# Redesigning an Antibody Fv Against a Poales Protein Kinase Domain

The target is a protein kinase domain-containing protein from Poales.

Target sequence: MSILSQARSSKGTVYWMAPEVAKAKPHGPPADIWSLGCTVLEMLTGRVPYPDMEWTYALLKIGRGIPPEIPNTLSEDARDFIMRCVQKNPDDRPSAAQLLEHPFVQRPLQH

Starting antibody Fv, heavy chain (HC) and light chain (LC), each numbered sequentially: VH: QVQLVETGGGLVQPGGSLRLSCEASEIKIDRQFLTWVRQAPGKGLEWVSLIFPGGITELSDSLKGRFTVSRDNSKNTMNLEMNSLRAGDTAVYYCARISFMTEFDDDVWGQGTTVTVSS VL: AIQLTQSPSSLSASVGDRVTITCQATHDIDDFLNWYQQKPGKAPKLLIYDAKNLATGVPSRFSGSGFGTTFTFTISSLQPEDIATYFCHQLFSPPKIFGPGTKVEIK

Computed backbone of the complex, before any changes:
């Protein structure tokens, strides 16, 4: 059980679900890529994905493939990383190997 | 075809208990959004409960403390345990797969099972 | 909690008539509202999902519209097989209630 699951009700894990998971459809590794993008978004903003939404409403938004809001205050590299992860179609999401090559992961920040 | 079949209805006295079961075919129940909906004679549809993939449950506030919804994956059933029954619980109870999602093909509903609470 | 009302509670119309039913929500539910048809002794049948989309296999004489708190369901030309009770159902948040229903009959 993840640390997040232990700190929250089971309903709280909904916010990181991929669209295909929310629709109770078959899913594979691309679902984890969506959840990774949501986790990175939470780490950078300090807020859960879909902030201030009741969990059943967030679930419905996710089921429609609507990604969480990505603030313009995040760096261009961070925004691009997250946007690639939270694409509606699982086949459009990058693999973990492809993400390891992304500038967000590769470049140390200067200044 | 996907089918849901309710069982366990019957005649019971006020204060009594009853267990309803919804058996699914052609689908794995642990991967479904399933609901209980009831309809009193001549009345509208009343949402009773919902169970999510992974076992999260929601129950109508007015029925908490008396009713419990659960899932038995080994029997591929969703169950509704009803306690402290009263006349107002008399209804046809439907098991249904109702999607929250915009990409619904169709709902799946059972035939319903009748619960009658009378002295 | 969200409450739903429907108007009218019942109606009588002739074959070929246009029939309109309204569902009102106490809270903004976006377009998370479905319409169901129920014939006596049968389970409900989904007709319209997400306020405006026709469910698979449903005749095109059925339609829906609305967003927010007010929703409309229409039968463009009433047929004898459309005798039923029609319910709206909100999916925005638990409790996922149904409206009280509108009974449609033929004159």
């Amino acid at each position: 059980m993840s640390i997040l699951s232990q700190a929250r009700s089971s309903k709280g894990t909904v916010y990181w679900m991929a669209p295909e998971v929310a629709k109770a459809k078959p899913h594979g590794p691309p679902a984890d890529i969506w959840s990774l993008g949501c986790t990175v978004l939470e780490m950078l903003t300090g807020r859960v994905p879909y902030p201030d939404m009741e969990w059943t409403y967030a679930l419905l938004k996710i089921g429609r493939g609507i990604p969480p809001e990505i603030p313009n205050t995040l760096s261009e590299d961070a925004r691009d990383f997250i946007m690639r992860c939270v694409q509606k179609n699982p086949d459009d999401r990058p693999s973990a190997a492809q993400l390891l090559e992304h500038p967000f992961v590769q470049r140390p920040l200067q200044h | 075809q996907v089918q849901l079949v309710e069982t366990g209805g019957g005649l019971v006295q006020p204060g009594g208990s009853l267990r309803l079961s919804c058996e699914a075919s052609e689908i794995k129940i642990d991967r479904q959004f399933l609901t209980w909906v009831r309809q009193a004679p001549g009345k509208g549809l009343e949402w009773v409960s919902l169970i999510f993939p992974g076992g999260i449950t929601e129950l109508s506030d007015s029925l908490k403390g008396r009713f419990t919804v659960s899932r038995d994956n080994s029997k591929n059933t969703m169950n509704l345990e009803m306690n402290s029954l009263r006349a107002g619980d008399t209804a046809v109870y439907y098991c249904a797969r109702i999607s929250f999602m915009t990409e619904f093909d169709d709902d799946v509903w059972g035939q319903g099972t009748t619960v009658t609470v009378s002295s | 909690a969200i409450q739903l009302t429907q108007s009218p509670s019942s109606l009588s119309a002739s074959v070929g008539d246009r029939v309109t039913i309204t569902c009102q929500a106490t809270h903004d539910i976006d377009d998370f509202l479905n319409w169901y048809q129920q014939k006596p002794g049968k389970a409900p049948k989904l007709l319209i999902y997400d306020a405006k989309n026709l469910a698979t296999g449903v005749p095109s004489r059925f339609s829906g519209s609305g967003f927010g708190t007010t929703f409309t369901f229409t039968i463009s030309s009433l047929q004898p097989e459309d005798i039923a009770t029609y319910f709206c159902h909100q999916l925005f948040s638990p409790p996922k209630i149904f409206g009280p229903g509108t009974k449609v009959e033929i004159k």

Nothing here is measured: the structures are predicted models, and every effect on binding is a computed judgement, drawn from how a structure prediction model rated the interface.

## Round 1: HC P53H and LC F92M

This round pairs P53H in CDR-H2 with F92M in CDR-L3. The double mutant outperforms the starting design in silico by a large margin, and both mutations enter the baseline. HC Pro53 has no lasting contact with the target, whereas His53 rests against target Met17. LC Phe92 sits on target Tyr57; Met92 stays there and adds backbone hydrogen bonds to target Thr56 and Tyr57. HC Arg31 also gains hydrogen bonds to target His27 and the backbone of Lys25. The added polar contacts probably help, but the two mutations are not separated.

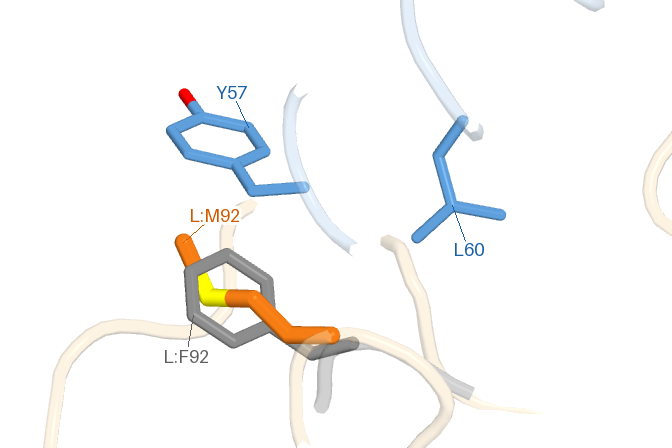
LC F92M beside target Tyr57 and Leu60, with the old side chain in gray, the new one in orange and target residues in blue. Only one of the repeated predictions is pictured each time, with dashes for its possible hydrogen bonds; only those that persist from model to model count as bonds in the text.

## Round 2: HC F52W, I56V and F100E

Three heavy-chain mutations come together: F52W and I56V in CDR-H2, and F100E in CDR-H3. The triple mutant scores below the baseline, which stays unchanged. Trp52 keeps target Met17 and Leu59, trades Ala22 for Val14 and Trp55, and Val56 holds all of Ile56's contacts. Position 100 changes most: Phe100 lies against target Leu59 and Leu60, while Glu100 only grazes Leu60. HC Arg31 also loses its hydrogen bonds to target His27 and Lys25. A charged side chain facing two leucines is a likely contributor, though not an isolated one.

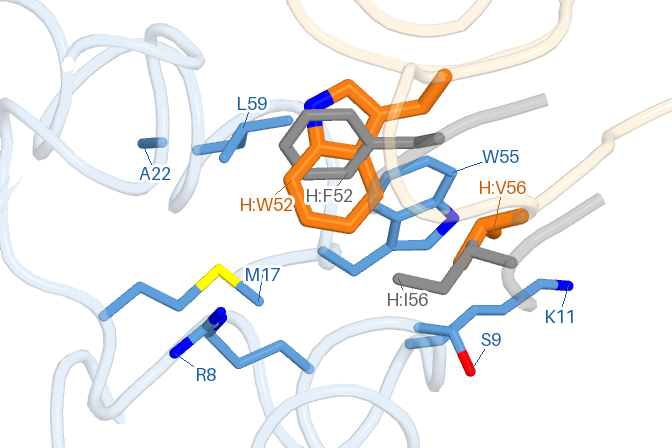
HC F52W and I56V near target Lys11, Met17, Ala22, Trp55 and Leu59.

## Round 3: HC F33W and LC D30Q

Here F33W in CDR-H1 is combined with D30Q in CDR-L1. The modelled interface deteriorates, so neither mutation is kept. Trp33 stays on target Leu59 and its side chain gains a hydrogen bond to the backbone of target Ala22. LC Gln30 keeps Asp30's hydrogen bond to target Tyr57 but no longer lies against that ring. Elsewhere, HC Arg31 releases the backbone of target Lys25, HC Leu50 leaves target Trp55, and LC Met92 loses its backbone pairing with Tyr57. The one new bond may simply not repay these losses.

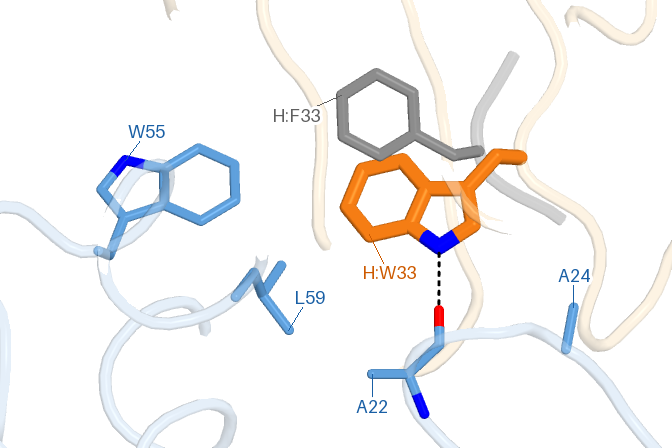
HC F33W near target Ala22, Ala24, Trp55 and Leu59.

## Round 4: HC G54I, LC P94V and LC K96M

G54I alters CDR-H2, while P94V and K96M alter CDR-L3. Together they come out ahead in the prediction, and all three join the baseline. HC Gly54 offers almost nothing to the target; Ile54 reaches Met17. On the light chain, Pro94 and Lys96 both touch target Thr56, but Val94 only brushes it and Met96 has no lasting contact. HC Phe52 now covers target Trp55 and Thr56, and HC His53 reaches Ala22, although HC Phe33 leaves Leu59. Greasy contact between Ile54 and Met17 is a plausible source of the gain, but the mutations were not tested apart.

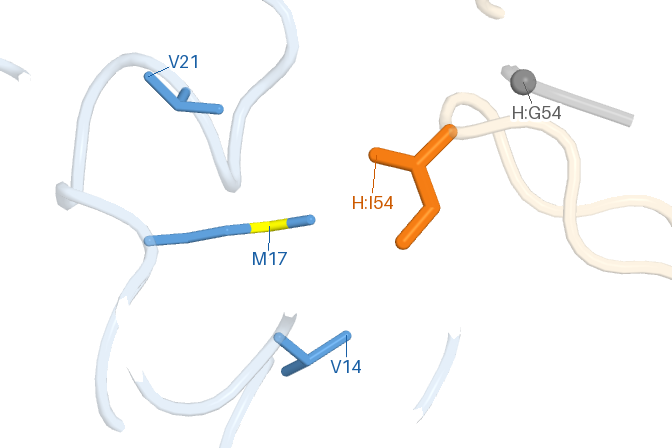
HC G54I near target Val14, Met17 and Val21, with the old binder laid onto the new pose.

## Round 5: HC I56T and LC L91F, M92A and S93Y

I56T in CDR-H2 joins three CDR-L3 mutations: L91F, M92A and S93Y. The result is level with the baseline, which is left as it was. HC Thr56 keeps target Lys11 and Trp55 but gives up Ser10. LC Phe91 settles against target Leu60, where Leu91 made only a glancing contact, and Tyr93 reaches Glu54 and Tyr57. Ala92 still makes backbone hydrogen bonds to Thr56 and Tyr57. Those bonds do not come from the side chain, which may be why shortening it is tolerated here.

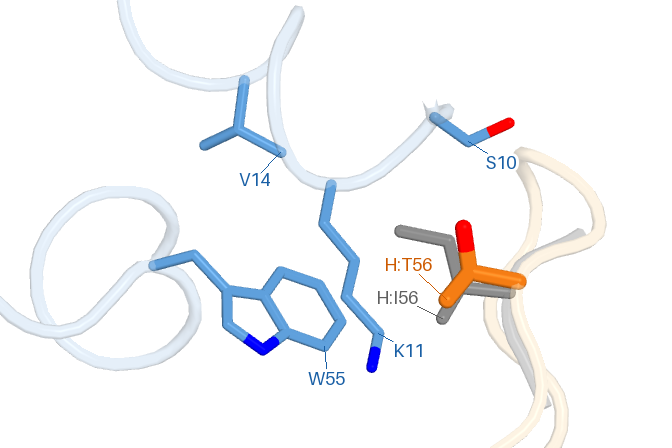
HC I56T near target Ser10, Lys11, Val14 and Trp55.

## Round 6: HC F52Y and I54L, with LC D50T

Two CDR-H2 mutations, F52Y and I54L, accompany D50T in CDR-L2. This combination underperforms the baseline in silico and is dropped. HC Tyr52 gains a side-chain hydrogen bond to the backbone of target Ala22 and keeps Leu59, but leaves Trp55 and Thr56. HC Leu54 holds Met17 just as Ile54 does. LC Asp50 forms a salt bridge with target Arg64, and uncharged Thr50 cannot, so it hardly meets that residue. Losing this charge pair probably matters, alongside the thinner contact at position 52.

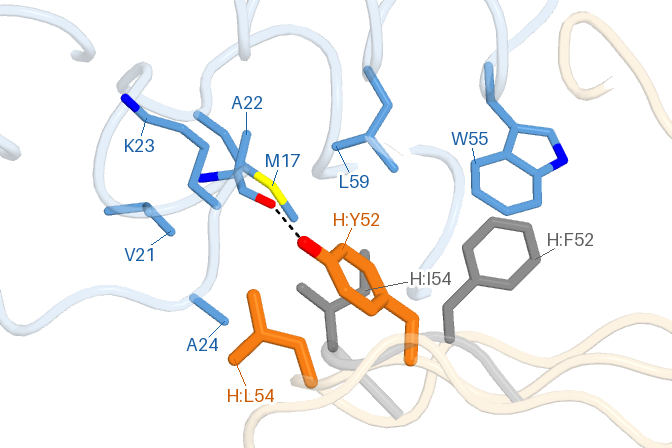
HC F52Y and I54L near target Met17, Ala22, Trp55 and Leu59.

## Round 7: HC I56V and F100Y, with LC D30S and F32L

This round changes four positions: I56V in CDR-H2, F100Y in CDR-H3, and D30S and F32L in CDR-L1. The quadruple mutant scores far below the baseline, and none of it is carried forward. HC Val56 again keeps every contact of Ile56. HC Tyr100, however, gives up target Leu60 for faint touches on Thr56 and Leu59. In the baseline, LC Asp30 hydrogen-bonds and lies against target Tyr57 and forms a salt bridge with Lys61; Ser30 does none of this. LC Leu32 keeps Leu60 but loses Tyr57 and Arg64. The missing acid and the smaller, non-aromatic side chain may both contribute.

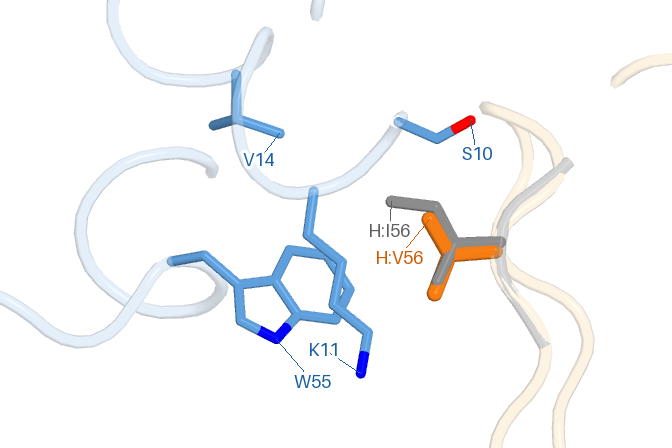
HC I56V near target Ser10, Lys11, Val14 and Trp55.

## Round 8: HC E58Q and E103A, with LC D30E and F32W

The mutations are E58Q in CDR-H2, E103A in CDR-H3, and D30E and F32W in CDR-L1. Compared with the baseline, the modelled interface deteriorates badly, and the baseline stands. HC Gln58 remains on target Trp55 but loses Glu58's salt bridge with Lys11. HC Ala103 all but leaves target Lys23. LC Glu30 preserves the hydrogen bond to Tyr57 and the salt bridge with Lys61, while Trp32 swaps Tyr57 for Lys61. LC Met92 also loses its backbone hydrogen bond to Thr56. Removing two negative charges that face lysines is a reasonable suspect.

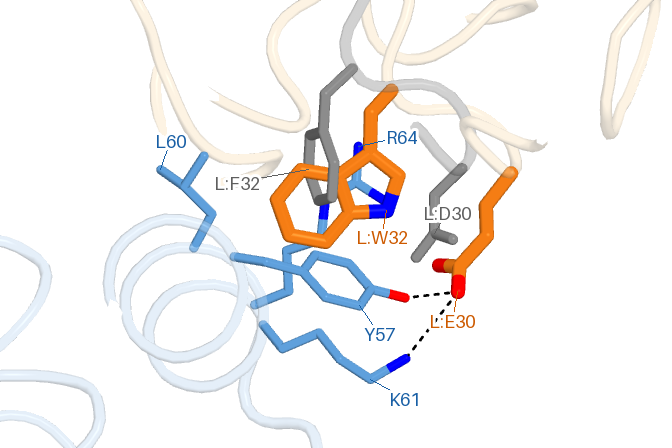
LC F32W and D30E near target Tyr57, Leu60, Lys61 and Arg64.

## Round 9: LC D30S, D31S and M92Q

All three mutations lie in the light chain: D30S and D31S in CDR-L1, and M92Q in CDR-L3. The variant falls far behind in the prediction, leaving the baseline in place. Ser30 loses target Tyr57 and Lys61, finding only a hydrogen bond to Arg64. Asp31 has a salt bridge with Arg64, which Ser31 replaces with a hydrogen bond. Gln92 keeps the backbone bond to Thr56 and the contact with Tyr57, and adds Leu60. With position 92 largely intact, the loss of two acids beside basic residues looks the likelier explanation.

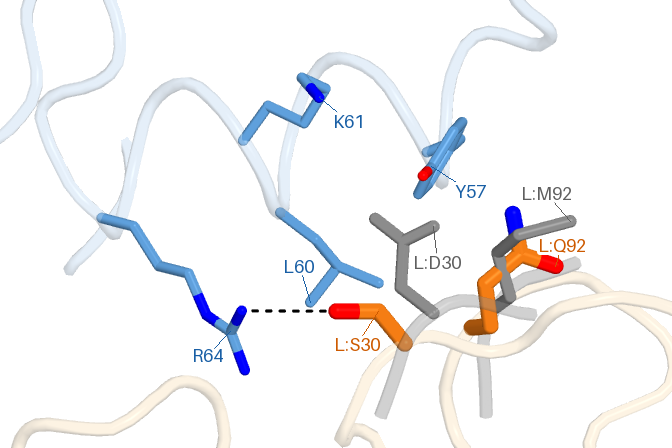
LC M92Q and D30S near target Tyr57, Leu60, Lys61 and Arg64.

## Round 10: HC M101F and E103D

M101F and E103D both fall in CDR-H3. They score about the same as the baseline, so it does not change. Phe101 retains Met101's contacts with target Ala22, Lys23, Leu59 and Leu60, and adds Gly63. Asp103 forms salt bridges with Lys23 and Lys25, where Glu103 merely lies against Lys23. These look like gains, yet the prediction does not reward them, and the contacts do not say why.

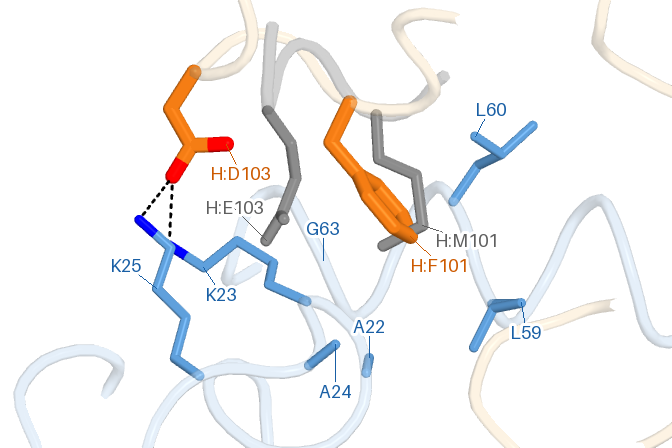
HC M101F and E103D near target Ala22, Lys23, Lys25, Leu59 and Gly63.

## Round 11: HC F52W and LC S93N

F52W returns in CDR-H2, now alongside S93N in CDR-L3. The pair matches the baseline closely and is not adopted. Trp52 moves off target Trp55 and Thr56 onto Val14, Met17 and Ala22, while keeping Leu59. Asn93 settles against Glu54. HC Leu50 and Glu58 pick up contacts with Trp55, whereas HC His53 leaves Ala22. Contacts are exchanged rather than clearly won, which fits an even result.

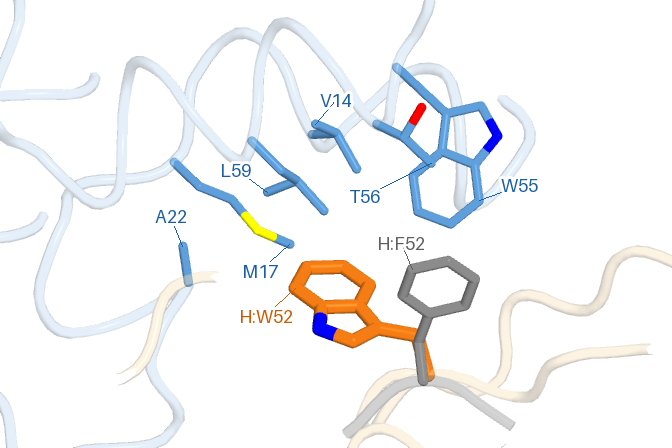
HC F52W near target Val14, Met17, Ala22, Trp55 and Leu59.

## Round 12: HC I56L and E58Y

Both mutations, I56L and E58Y, are in CDR-H2. The double mutant scores far below the baseline and is set aside. Leu56 keeps target Ser10, Lys11 and Trp55. Glu58, by contrast, has a salt bridge with Lys11 and lies against Trp55, and Tyr58 retains neither contact. Since position 56 looks undisturbed, the loss of the acid opposite Lys11 is the likelier cause, though the two were not tried separately.

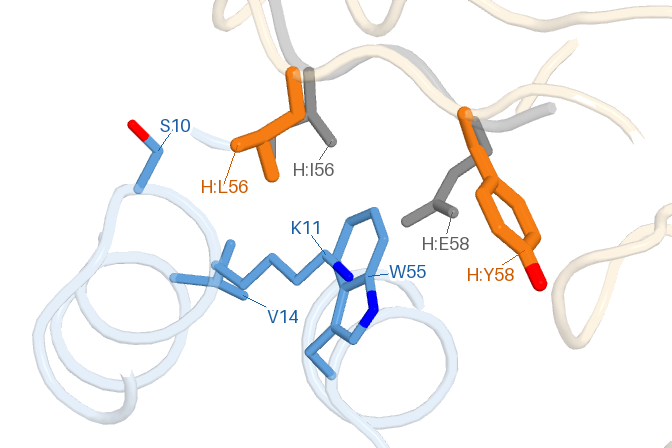
HC I56L and E58Y near target Ser10, Lys11, Val14 and Trp55.

## Round 13: HC F100M and E103Q, with LC V94Y

F100M and E103Q change CDR-H3, and V94Y changes CDR-L3. The trio comes out behind in the prediction, so the baseline holds. HC Met100 still covers target Leu60. HC Gln103 exchanges Glu103's contact with Lys23 for a side-chain hydrogen bond to that residue's backbone. LC Tyr94 touches Thr56 as lightly as Val94 does. The contacts barely account for the drop; losing a negative charge near Lys23 is one possibility.

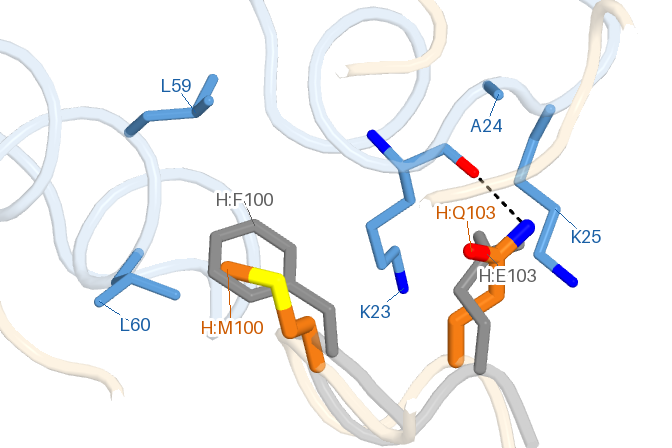
HC E103Q and F100M near target Lys23, Lys25, Leu59 and Leu60.

## Round 14: HC I54V, with LC D30E and F32Y

I54V trims a CDR-H2 side chain, while D30E and F32Y alter CDR-L1. This set scores below the baseline and goes no further. HC Val54 stays on target Met17. LC Glu30 keeps the hydrogen bond to Tyr57 and the salt bridge with Lys61, and Tyr32 still meets Tyr57, Leu60 and Arg64. The only listed loss is HC Phe52's contact with Thr56, too little to explain the result with any confidence.

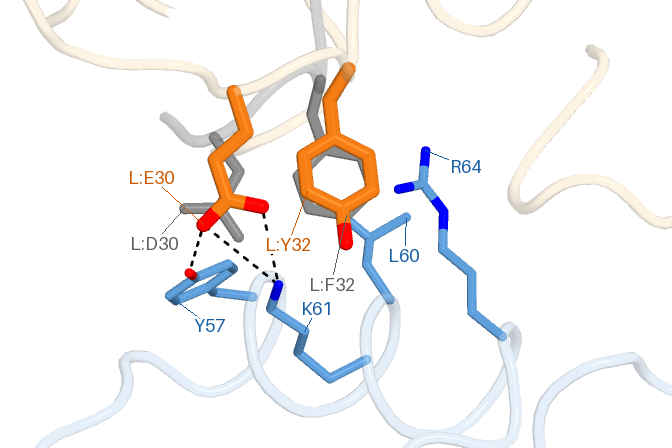
LC F32Y and D30E near target Tyr57, Leu60, Lys61 and Arg64.

## Round 15: LC D30K and F32I

D30K and F32I both sit in CDR-L1. The modelled interface deteriorates, and the baseline is retained. Lys30 still lies against target Tyr57 but loses the hydrogen bond there and the salt bridge with Lys61. Ile32 keeps Tyr57 and Leu60 but lets go of Arg64. Placing a positive charge near Lys61 is probably unfavorable, although F32I may share the blame.

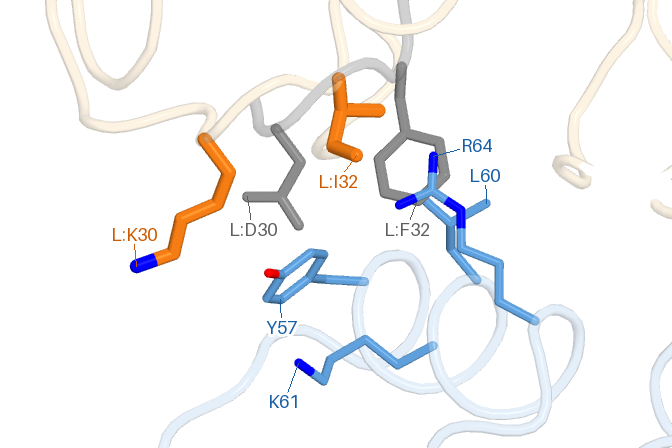
LC F32I and D30K near target Tyr57, Leu60, Lys61 and Arg64.

## Round 16: HC H53E and I56Q, with LC D31Q and D50Y

The four mutations are H53E and I56Q in CDR-H2, D31Q in CDR-L1 and D50Y in CDR-L2. They underperform the baseline in silico, and none is retained. HC His53 hydrogen-bonds to the backbone of target Ala22 and touches Ala22 and Ala24; Glu53 shifts to Lys23. HC Gln56 keeps only Trp55. LC Gln31 and Tyr50 both lose their salt bridges with Arg64. The whole pose moves, and HC Glu58 loses its salt bridge with Lys11. Fewer charge pairs may explain the drop, but the shift makes any single cause hard to name.

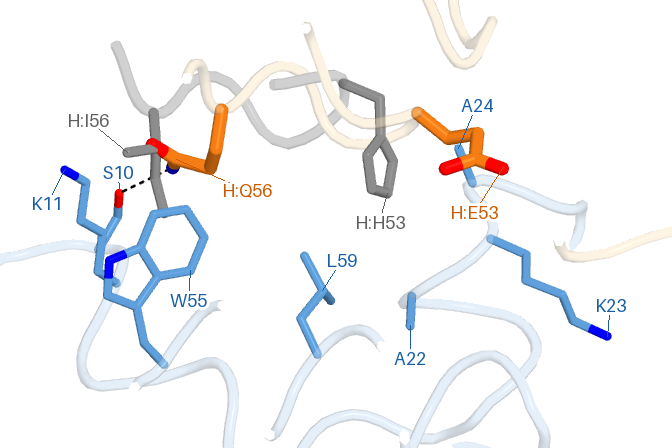
HC H53E and I56Q near target Lys11, Ala22, Lys23, Ala24 and Trp55.

## Round 17: HC F52T and M101F, with LC D30E and L91I

This round combines F52T in CDR-H2, M101F in CDR-H3, D30E in CDR-L1 and L91I in CDR-L3. The modelled interface improves on the baseline, and all four mutations are carried forward. HC Thr52 keeps target Trp55 but gives up Thr56 and Leu59. HC Phe101 trades Leu60 for Gly63 while holding Ala22, Lys23 and Leu59. LC Glu30 preserves Asp30's contacts with Tyr57 and Lys61, and Ile91 packs firmly against Leu60. HC Glu58 also gains a hydrogen bond to Trp55. Added nonpolar contact at Leu60 may help, but the gain belongs to the set.

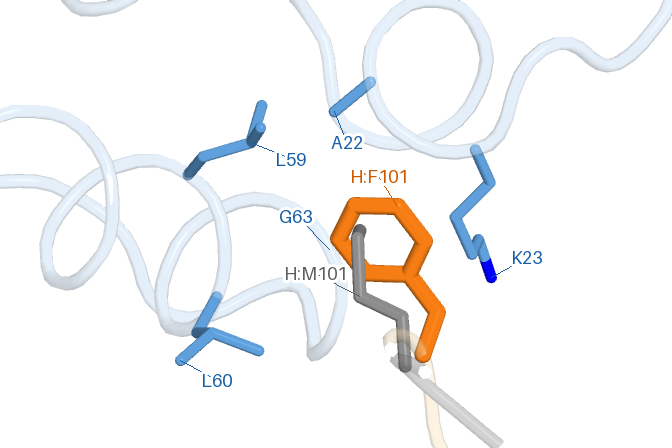
HC M101F near target Ala22, Lys23, Leu59, Leu60 and Gly63.

## Round 18: HC K28D, D30S and E103D

K28D and D30S change CDR-H1, and E103D revisits CDR-H3. The prediction shows no real difference from the baseline, which remains in place. Neither position 28 nor position 30 has a lasting target contact before or after mutation. Asp103 makes the same salt bridges with target Lys23 and Lys25 as Glu103. An acid is kept where it meets the lysines, which fits the flat result.

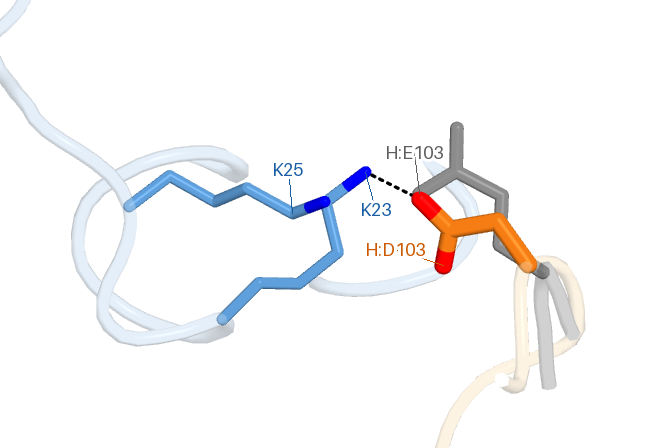
HC E103D near target Lys23 and Lys25.

## The final design

The best design overall is the one from round 17. It carries F52T, P53H, G54I and M101F in the heavy chain, and D30E, L91I, F92M, P94V and K96M in the light chain. It scores far above the starting design, with a confidently predicted interface.

Final design, HC and LC: VH: QVQLVETGGGLVQPGGSLRLSCEASEIKIDRQFLTWVRQAPGKGLEWVSLITHIGITELSDSLKGRFTVSRDNSKNTMNLEMNSLRAGDTAVYYCARISFFTEFDDDVWGQGTTVTVSS VL: AIQLTQSPSSLSASVGDRVTITCQATHDIEDFLNWYQQKPGKAPKLLIYDAKNLATGVPSRFSGSGFGTTFTFTISSLQPEDIATYFCHQIMSVPMIFGPGTKVEIK

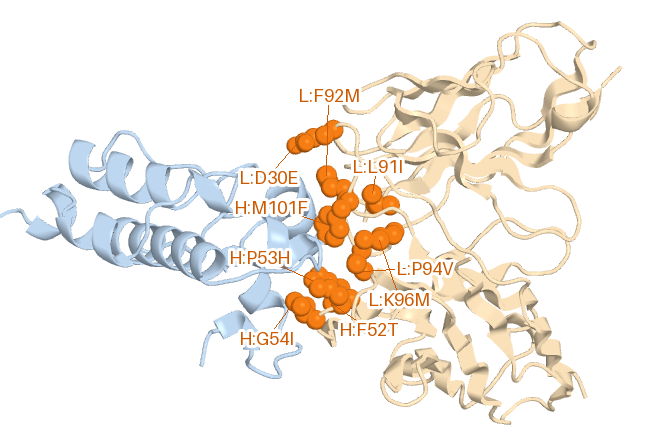
The whole final complex, with the target in pale blue, the binder in pale orange and the side chains that differ from the start as orange spheres.

## What this target wants from a binder

The predictions favor acids opposite the target's basic residues. HC Glu58 faces Lys11, HC Glu103 faces Lys23 and Lys25, LC Glu30 faces Lys61, and LC Asp31 and Asp50 face Arg64. Every round that replaces one of these acids with an uncharged or basic residue scores lower, though always alongside other mutations. Aspartate and glutamate appear interchangeable at HC 103. At LC 30 both occur in strong designs, but glutamate also appears in two weaker sets.

Between these charges, the predictions favor nonpolar side chains: HC Phe100 on Leu59 and Leu60, HC Phe101 on Ala22 and Leu59, HC Ile54 on Met17, and LC Ile91 on Leu60. LC Phe32 spans Tyr57, Leu60 and Arg64, and all four replacements tried there fall in weaker rounds, even tyrosine, which keeps its contacts. HC Ile56 bridges Ser10, Lys11 and Trp55; threonine there comes in a set that breaks even.

Other positions ask for something different. HC His53 offers hydrogen bonds to the backbone of Val21 and Ala22. LC 92 works largely through its own backbone, and methionine or alanine both fit. HC 52 is permissive: phenylalanine, tryptophan and threonine all appear in designs at or near the top of their rounds.

What the predictions advise against is stripping acids from the basic patches, putting lysine at LC 30, or placing a charge at HC 100 against the leucines. Because most mutations were tested in groups, these are leanings rather than rules, and only an experiment can show whether the design binds.